# Fitting a nanobody to a death domain-containing protein

A protein surface rich in charged and polar side chains is already well served by water. A binder must make up for the water it displaces with hydrogen bonds, complementary charges and close packing against whatever nonpolar surface is available. The target here, a death domain-containing protein, posed this problem at a site built from helices and loop residues.

Target sequence: MIRRIDWTQLINDILNSDRDISIRFIARKVGINKSSIVRLRTCESEPKYCTGEALIKLWRRKTNQPKANPPTLMRR

Starting nanobody (VHH) sequence: EVQLVESGGGVVQPGGSLRLSCVASRIPFSLYGMAWYRQTPGNQRDWLATINLRGNTFYADSVKGRFTVSRDNAKNTVYLQMNSLRPEDTALYYCRDLEDDYWGQGTLVTVSS

All structures were predicted, and each verdict on binding was computed from the modelled interface rather than measured. Residues are numbered sequentially along each chain, not by an antibody convention. Each mutant was made from and compared with the current lead, meaning the best design up to that point.

## The charged residues of CDR3

The first mutation was E99N. In the starting design, binder E99 lay against target S22 and I23, hydrogen-bonded with the backbone at I23 and R24, and formed a salt bridge with K34. Predicted binding was greatly reduced. The mutant could not be placed reliably on the target, probably because asparagine lacks both the charge to pair with K34 and the reach of glutamate.

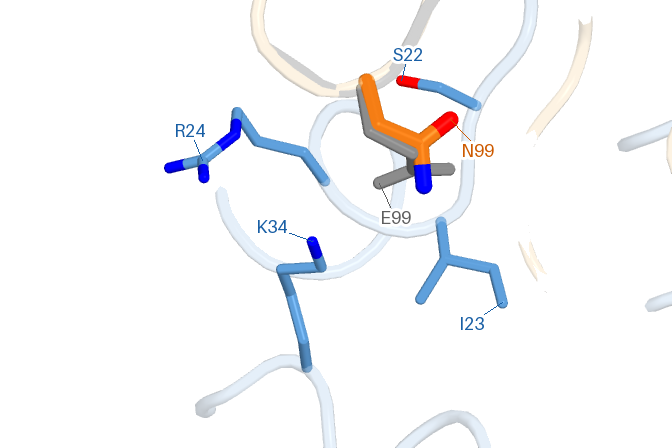
E99N overlaid on the lead's pose, with the old side chain in gray, the new one in orange, and target S22, I23, R24 and K34 in blue. Dashes in these pictures mark polar contacts in a single prediction; the text goes by what most predictions agree on, which may be fewer bonds.

R96G removed the binder side chain that formed a salt bridge with target D20. Computed binding went down sharply, and no dependable pose emerged. The lost charge pair may have been responsible, although glycine could also have loosened the base of CDR3.

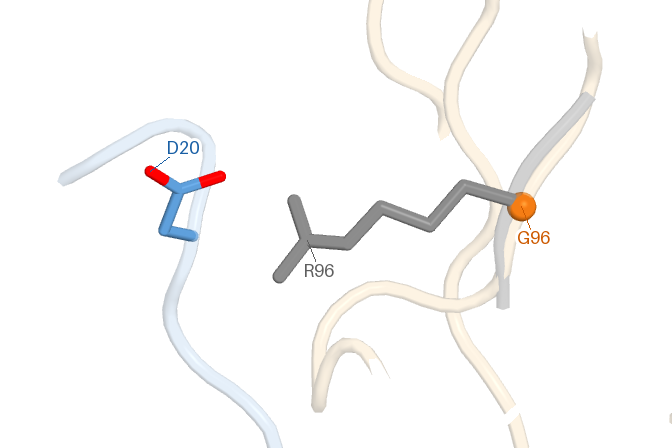
R96G overlaid on the lead's pose beside target D20.

## The aromatic residues of CDR2 and CDR1

In CDR2, F58Q put an amide in place of a ring that rested against target N16, D18 and R19. This mutant was a far poorer predicted binder, with no well-defined position on the target. A flexible, polar side chain presumably could not replace the broad face of the ring.

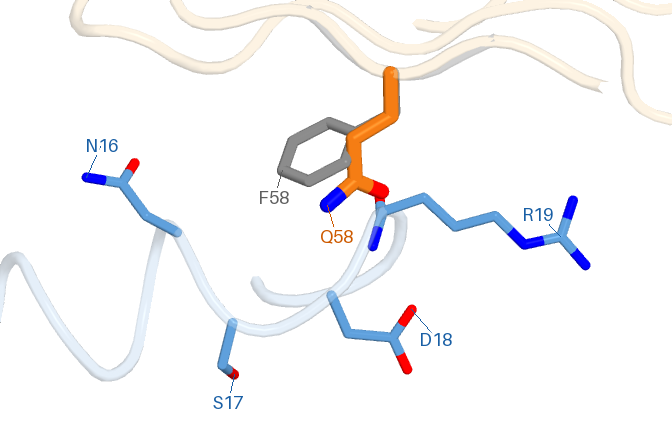
F58Q overlaid on the lead's pose, with target N16, S17, D18 and R19.

Y32W enlarged a CDR1 residue that had no consistent contact with the target. Predicted binding was reduced. Tryptophan found no lasting partner either, and binder E99 lost its packing against target S22. The effect may have been indirect, with the larger ring disturbing neighbouring loops.

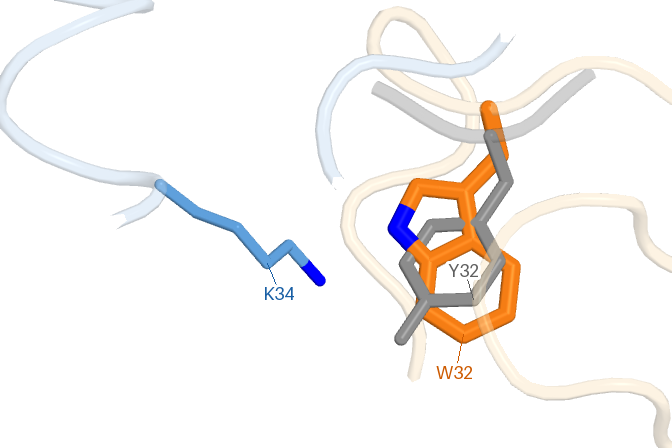
Y32W shown with target K34.

F58A cut the ring lying against target N16, D18 and R19 back to a methyl group. The mutation was expected to hurt badly, and the complex could no longer be modelled with confidence. Since alanine adds neither bulk nor polarity, lost packing was the simplest explanation.

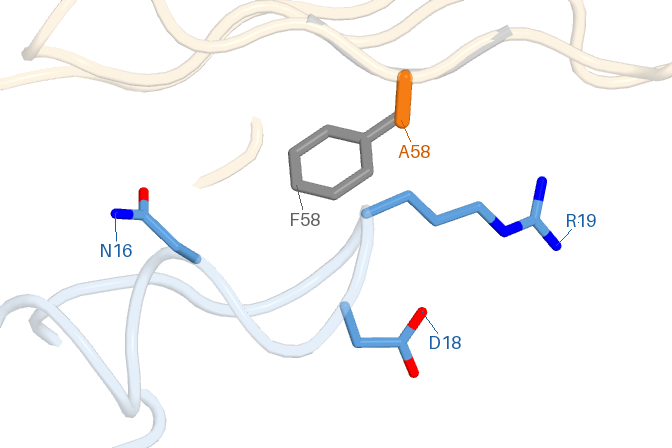
F58A overlaid on the lead's pose, with target N16, D18 and R19.

F58Y added a hydroxyl to the same ring, beside the same target residues. Computed binding went down. Tyrosine hydrogen-bonded to the backbone of target N16 and still touched R19, but the pose shifted, the D18 contact disappeared, and binder N56 no longer lay against N16. Accommodating the hydroxyl apparently cost more in packing than the new bond returned.

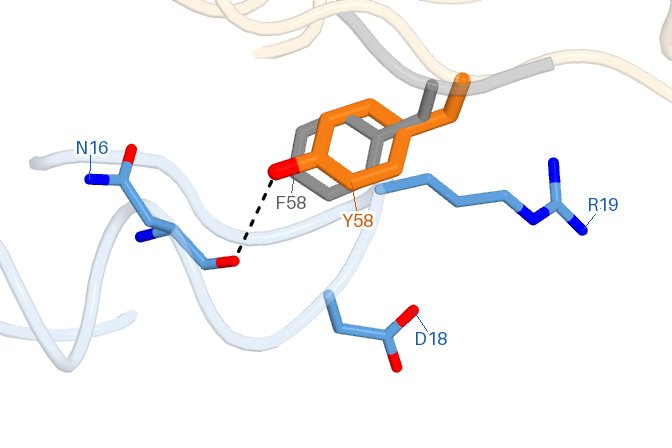
F58Y beside target N16, D18 and R19.

## CDR2 along target N16 to R19

N56S shortened a binder side chain that leaned on target N16. Predicted binding was essentially unchanged, so the starting design remained the current lead. Serine formed a hydrogen bond to N16, suggesting an even exchange of one modest interaction for another.

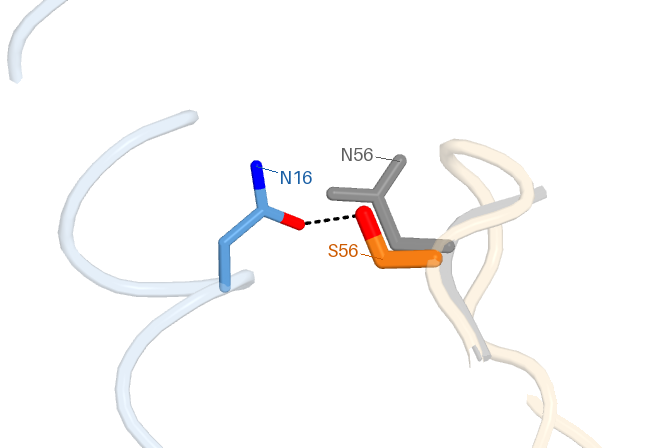
N56S beside target N16.

F58W offered a larger ring system to target N16, D18 and R19, the partners of the phenylalanine. Predicted binding improved, and this mutant became the current lead. Tryptophan kept those partners, while binder R54 gained contact with N16. The indole probably covered this stretch more fully without the displacement seen with tyrosine. Even polar residues offer a ring something to lie on, including methylene groups and flat peptide bonds.

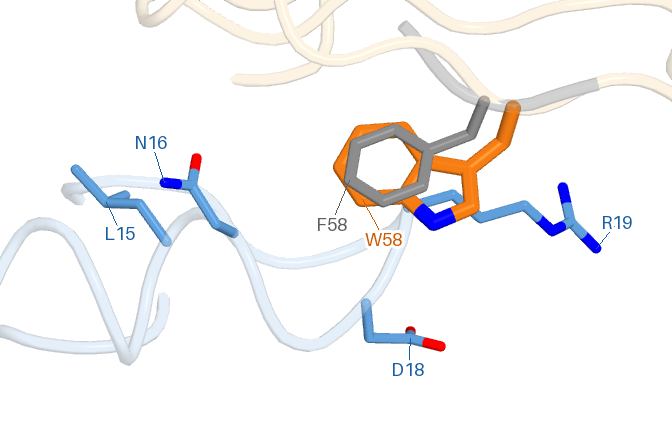
F58W with target L15, N16, D18 and R19.

## The margins of the CDR3 contact

With W58 carried forward, D101Y replaced a binder aspartate that only grazed target R24. Computed binding stayed about level, and the mutation was not kept. Tyrosine made no persistent contact, so this position seemed to contribute little with either residue.

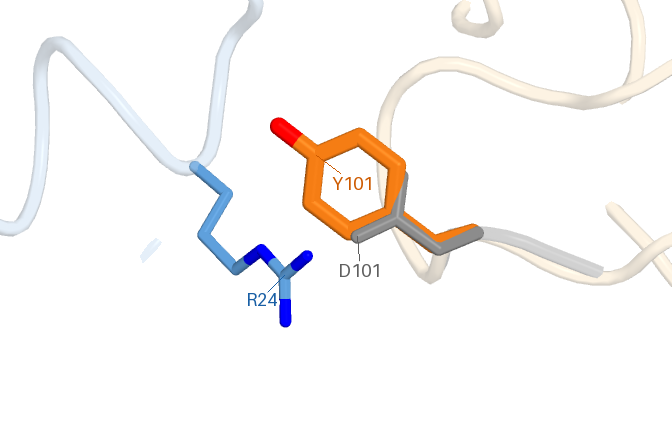
D101Y shown with target R24.

L98I moved the branch point of a binder side chain that lightly brushed target R19 and S22. The result was a poorer predicted binder. Isoleucine made only glancing contact with target R19, I21 and S22. Nearby, binder E99 gained packing against target K34 and binder D100 gained a salt bridge to it, but E99 lost its contact with S22. Branching nearer the backbone may have reshaped CDR3 in a way that the added contacts could not offset.

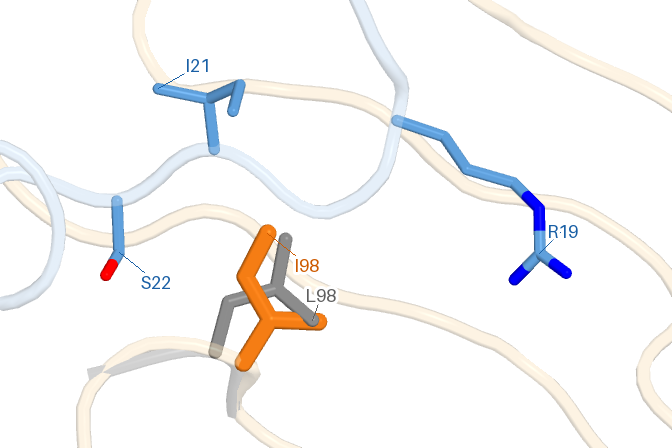
L98I with target R19, I21 and S22.

## The CDR2 face around target N16

W58D placed a small acid where the indole met target N16, D18 and R19. Predicted binding fell steeply, leaving no credible bound arrangement. Although aspartate could in principle pair with R19, it gave up the ring surface and may have been repelled by D18.

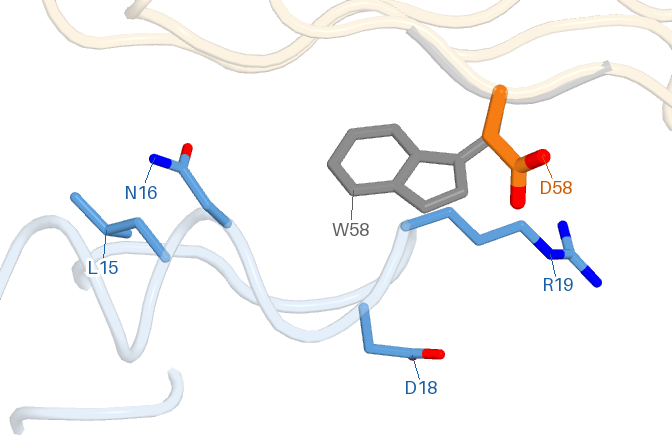
W58D overlaid on the lead's pose, with target L15, N16, D18 and R19.

W58R brought a long, positive side chain to that same patch. It too was a much poorer predicted binder, and its placement was uncertain. Repulsion from target R19 was possible, but large losses with either charge, as with glutamine and alanine, pointed to a need for aromatic packing.

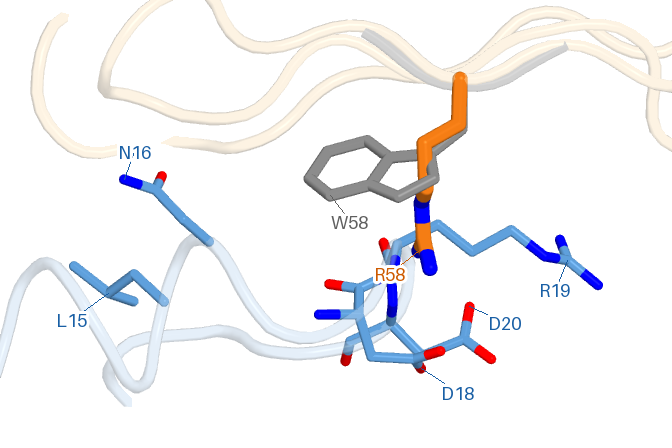
W58R overlaid on the lead's pose, with target L15, N16, D18, R19 and D20.

N56Y introduced a ring where the binder's asparagine touched target N16. The mutation was expected neither to help nor to hurt, and the current lead stood. Tyrosine also rested against N16. With serine and tyrosine both tolerated, position 56 appeared to have room to spare and little to gain from filling it.

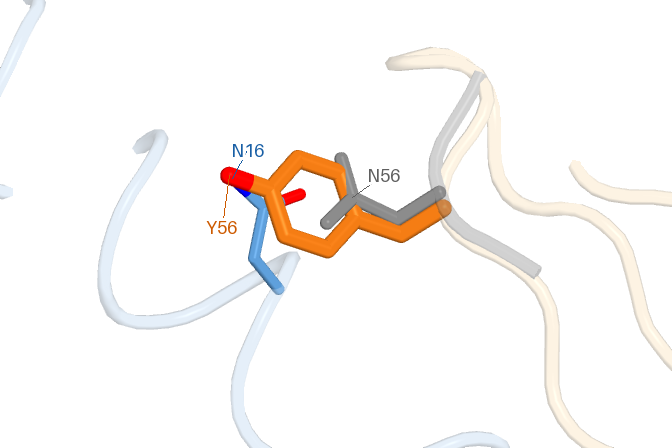
N56Y beside target N16.

N52S shortened a binder residue that, in the current lead, hydrogen-bonded to target N16 and to the backbone of L15. Computed binding dropped heavily, and the model gave no trustworthy pose. Serine was probably too short to reproduce the bonds of the amide. The substitution tolerated at position 56 thus had a very different effect here, even though both positions faced N16.

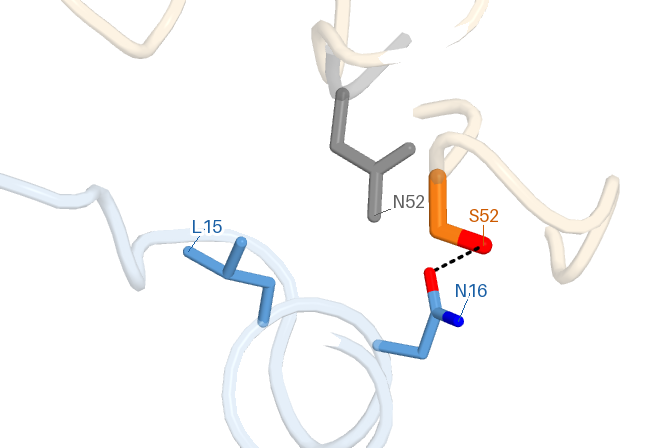
N52S overlaid on the lead's pose, with target L15 and N16.

## The CDR2 tip against the target helices

R54Q removed the charge from a binder residue that contacted target N12 and N16 while sitting close to the positive R41. Computed binding went up, making this mutant the current lead. Glutamine stayed against N12 and hydrogen-bonded to N16, and binder N56 gained its own hydrogen bond to N16. Relief of charge repulsion and better hydrogen bonding were both plausible causes, and this mutant could not separate them.

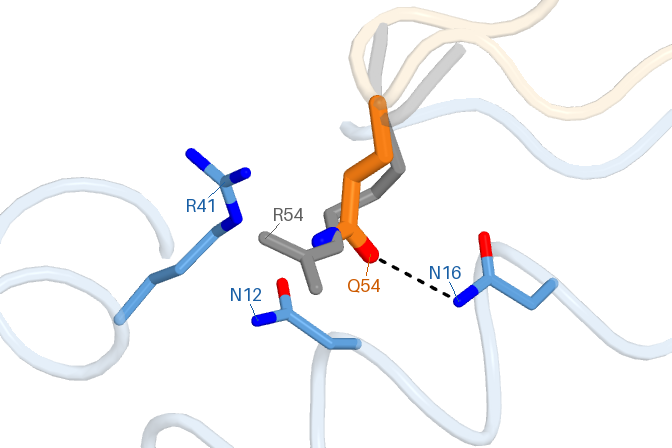
R54Q with target N12, N16 and R41.

On the background of Q54 and W58, L53I reshaped the binder side chain nestled against target L15 and I23. Predicted binding was about the same, and leucine was retained. Isoleucine preserved both contacts and also reached target R41, which suggested that this nonpolar patch accepted either shape.

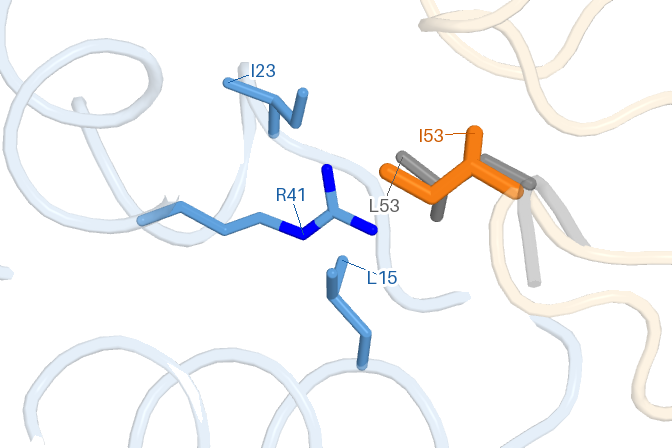
L53I with target L15, I23 and R41.

## The whole interface

The best design overall was R54Q/F58W. It was a far better predicted binder than the starting nanobody, although its interface was modelled with only moderate confidence.

Final sequence: EVQLVESGGGVVQPGGSLRLSCVASRIPFSLYGMAWYRQTPGNQRDWLATINLQGNTWYADSVKGRFTVSRDNAKNTVYLQMNSLRPEDTALYYCRDLEDDYWGQGTLVTVSS

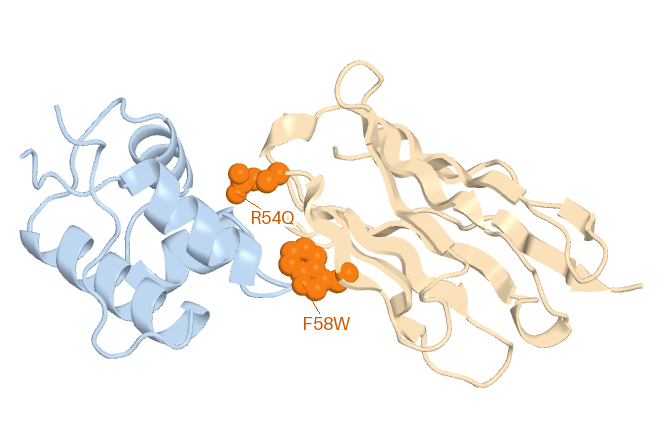
The final complex, with the target in pale blue, the binder in pale orange and the R54Q/F58W side chains as orange spheres.

Against this target, the predictions favored a binder anchored through both CDR2 and CDR3. In CDR2, they called for a broad aromatic side chain at position 58 to cover target N16, D18 and R19, with tryptophan ahead of phenylalanine and phenylalanine ahead of tyrosine. They also favored asparagine at 52 for hydrogen bonds to target L15 and N16, neutral glutamine at 54 near target R41, and either leucine or isoleucine at 53 against target L15 and I23.

In CDR3, the preferred residue at 99 was glutamate, which reached both the target backbone and K34, while the neighbouring binder D100, never mutated, paired with target R24. Arginine at 96 was also worth keeping, although its salt bridge to target D20 was not among the final contacts. Binder positions 56 and 101 tolerated the substitutions tried without benefiting from them.

The predictions argued against small or nonaromatic residues at 58, shorter side chains at 52, 96 and 99, and a positive charge at 54. They also disfavored tryptophan at 32 and isoleucine at 98, which had little direct contact with the target but each cost binder E99 its packing against target S22.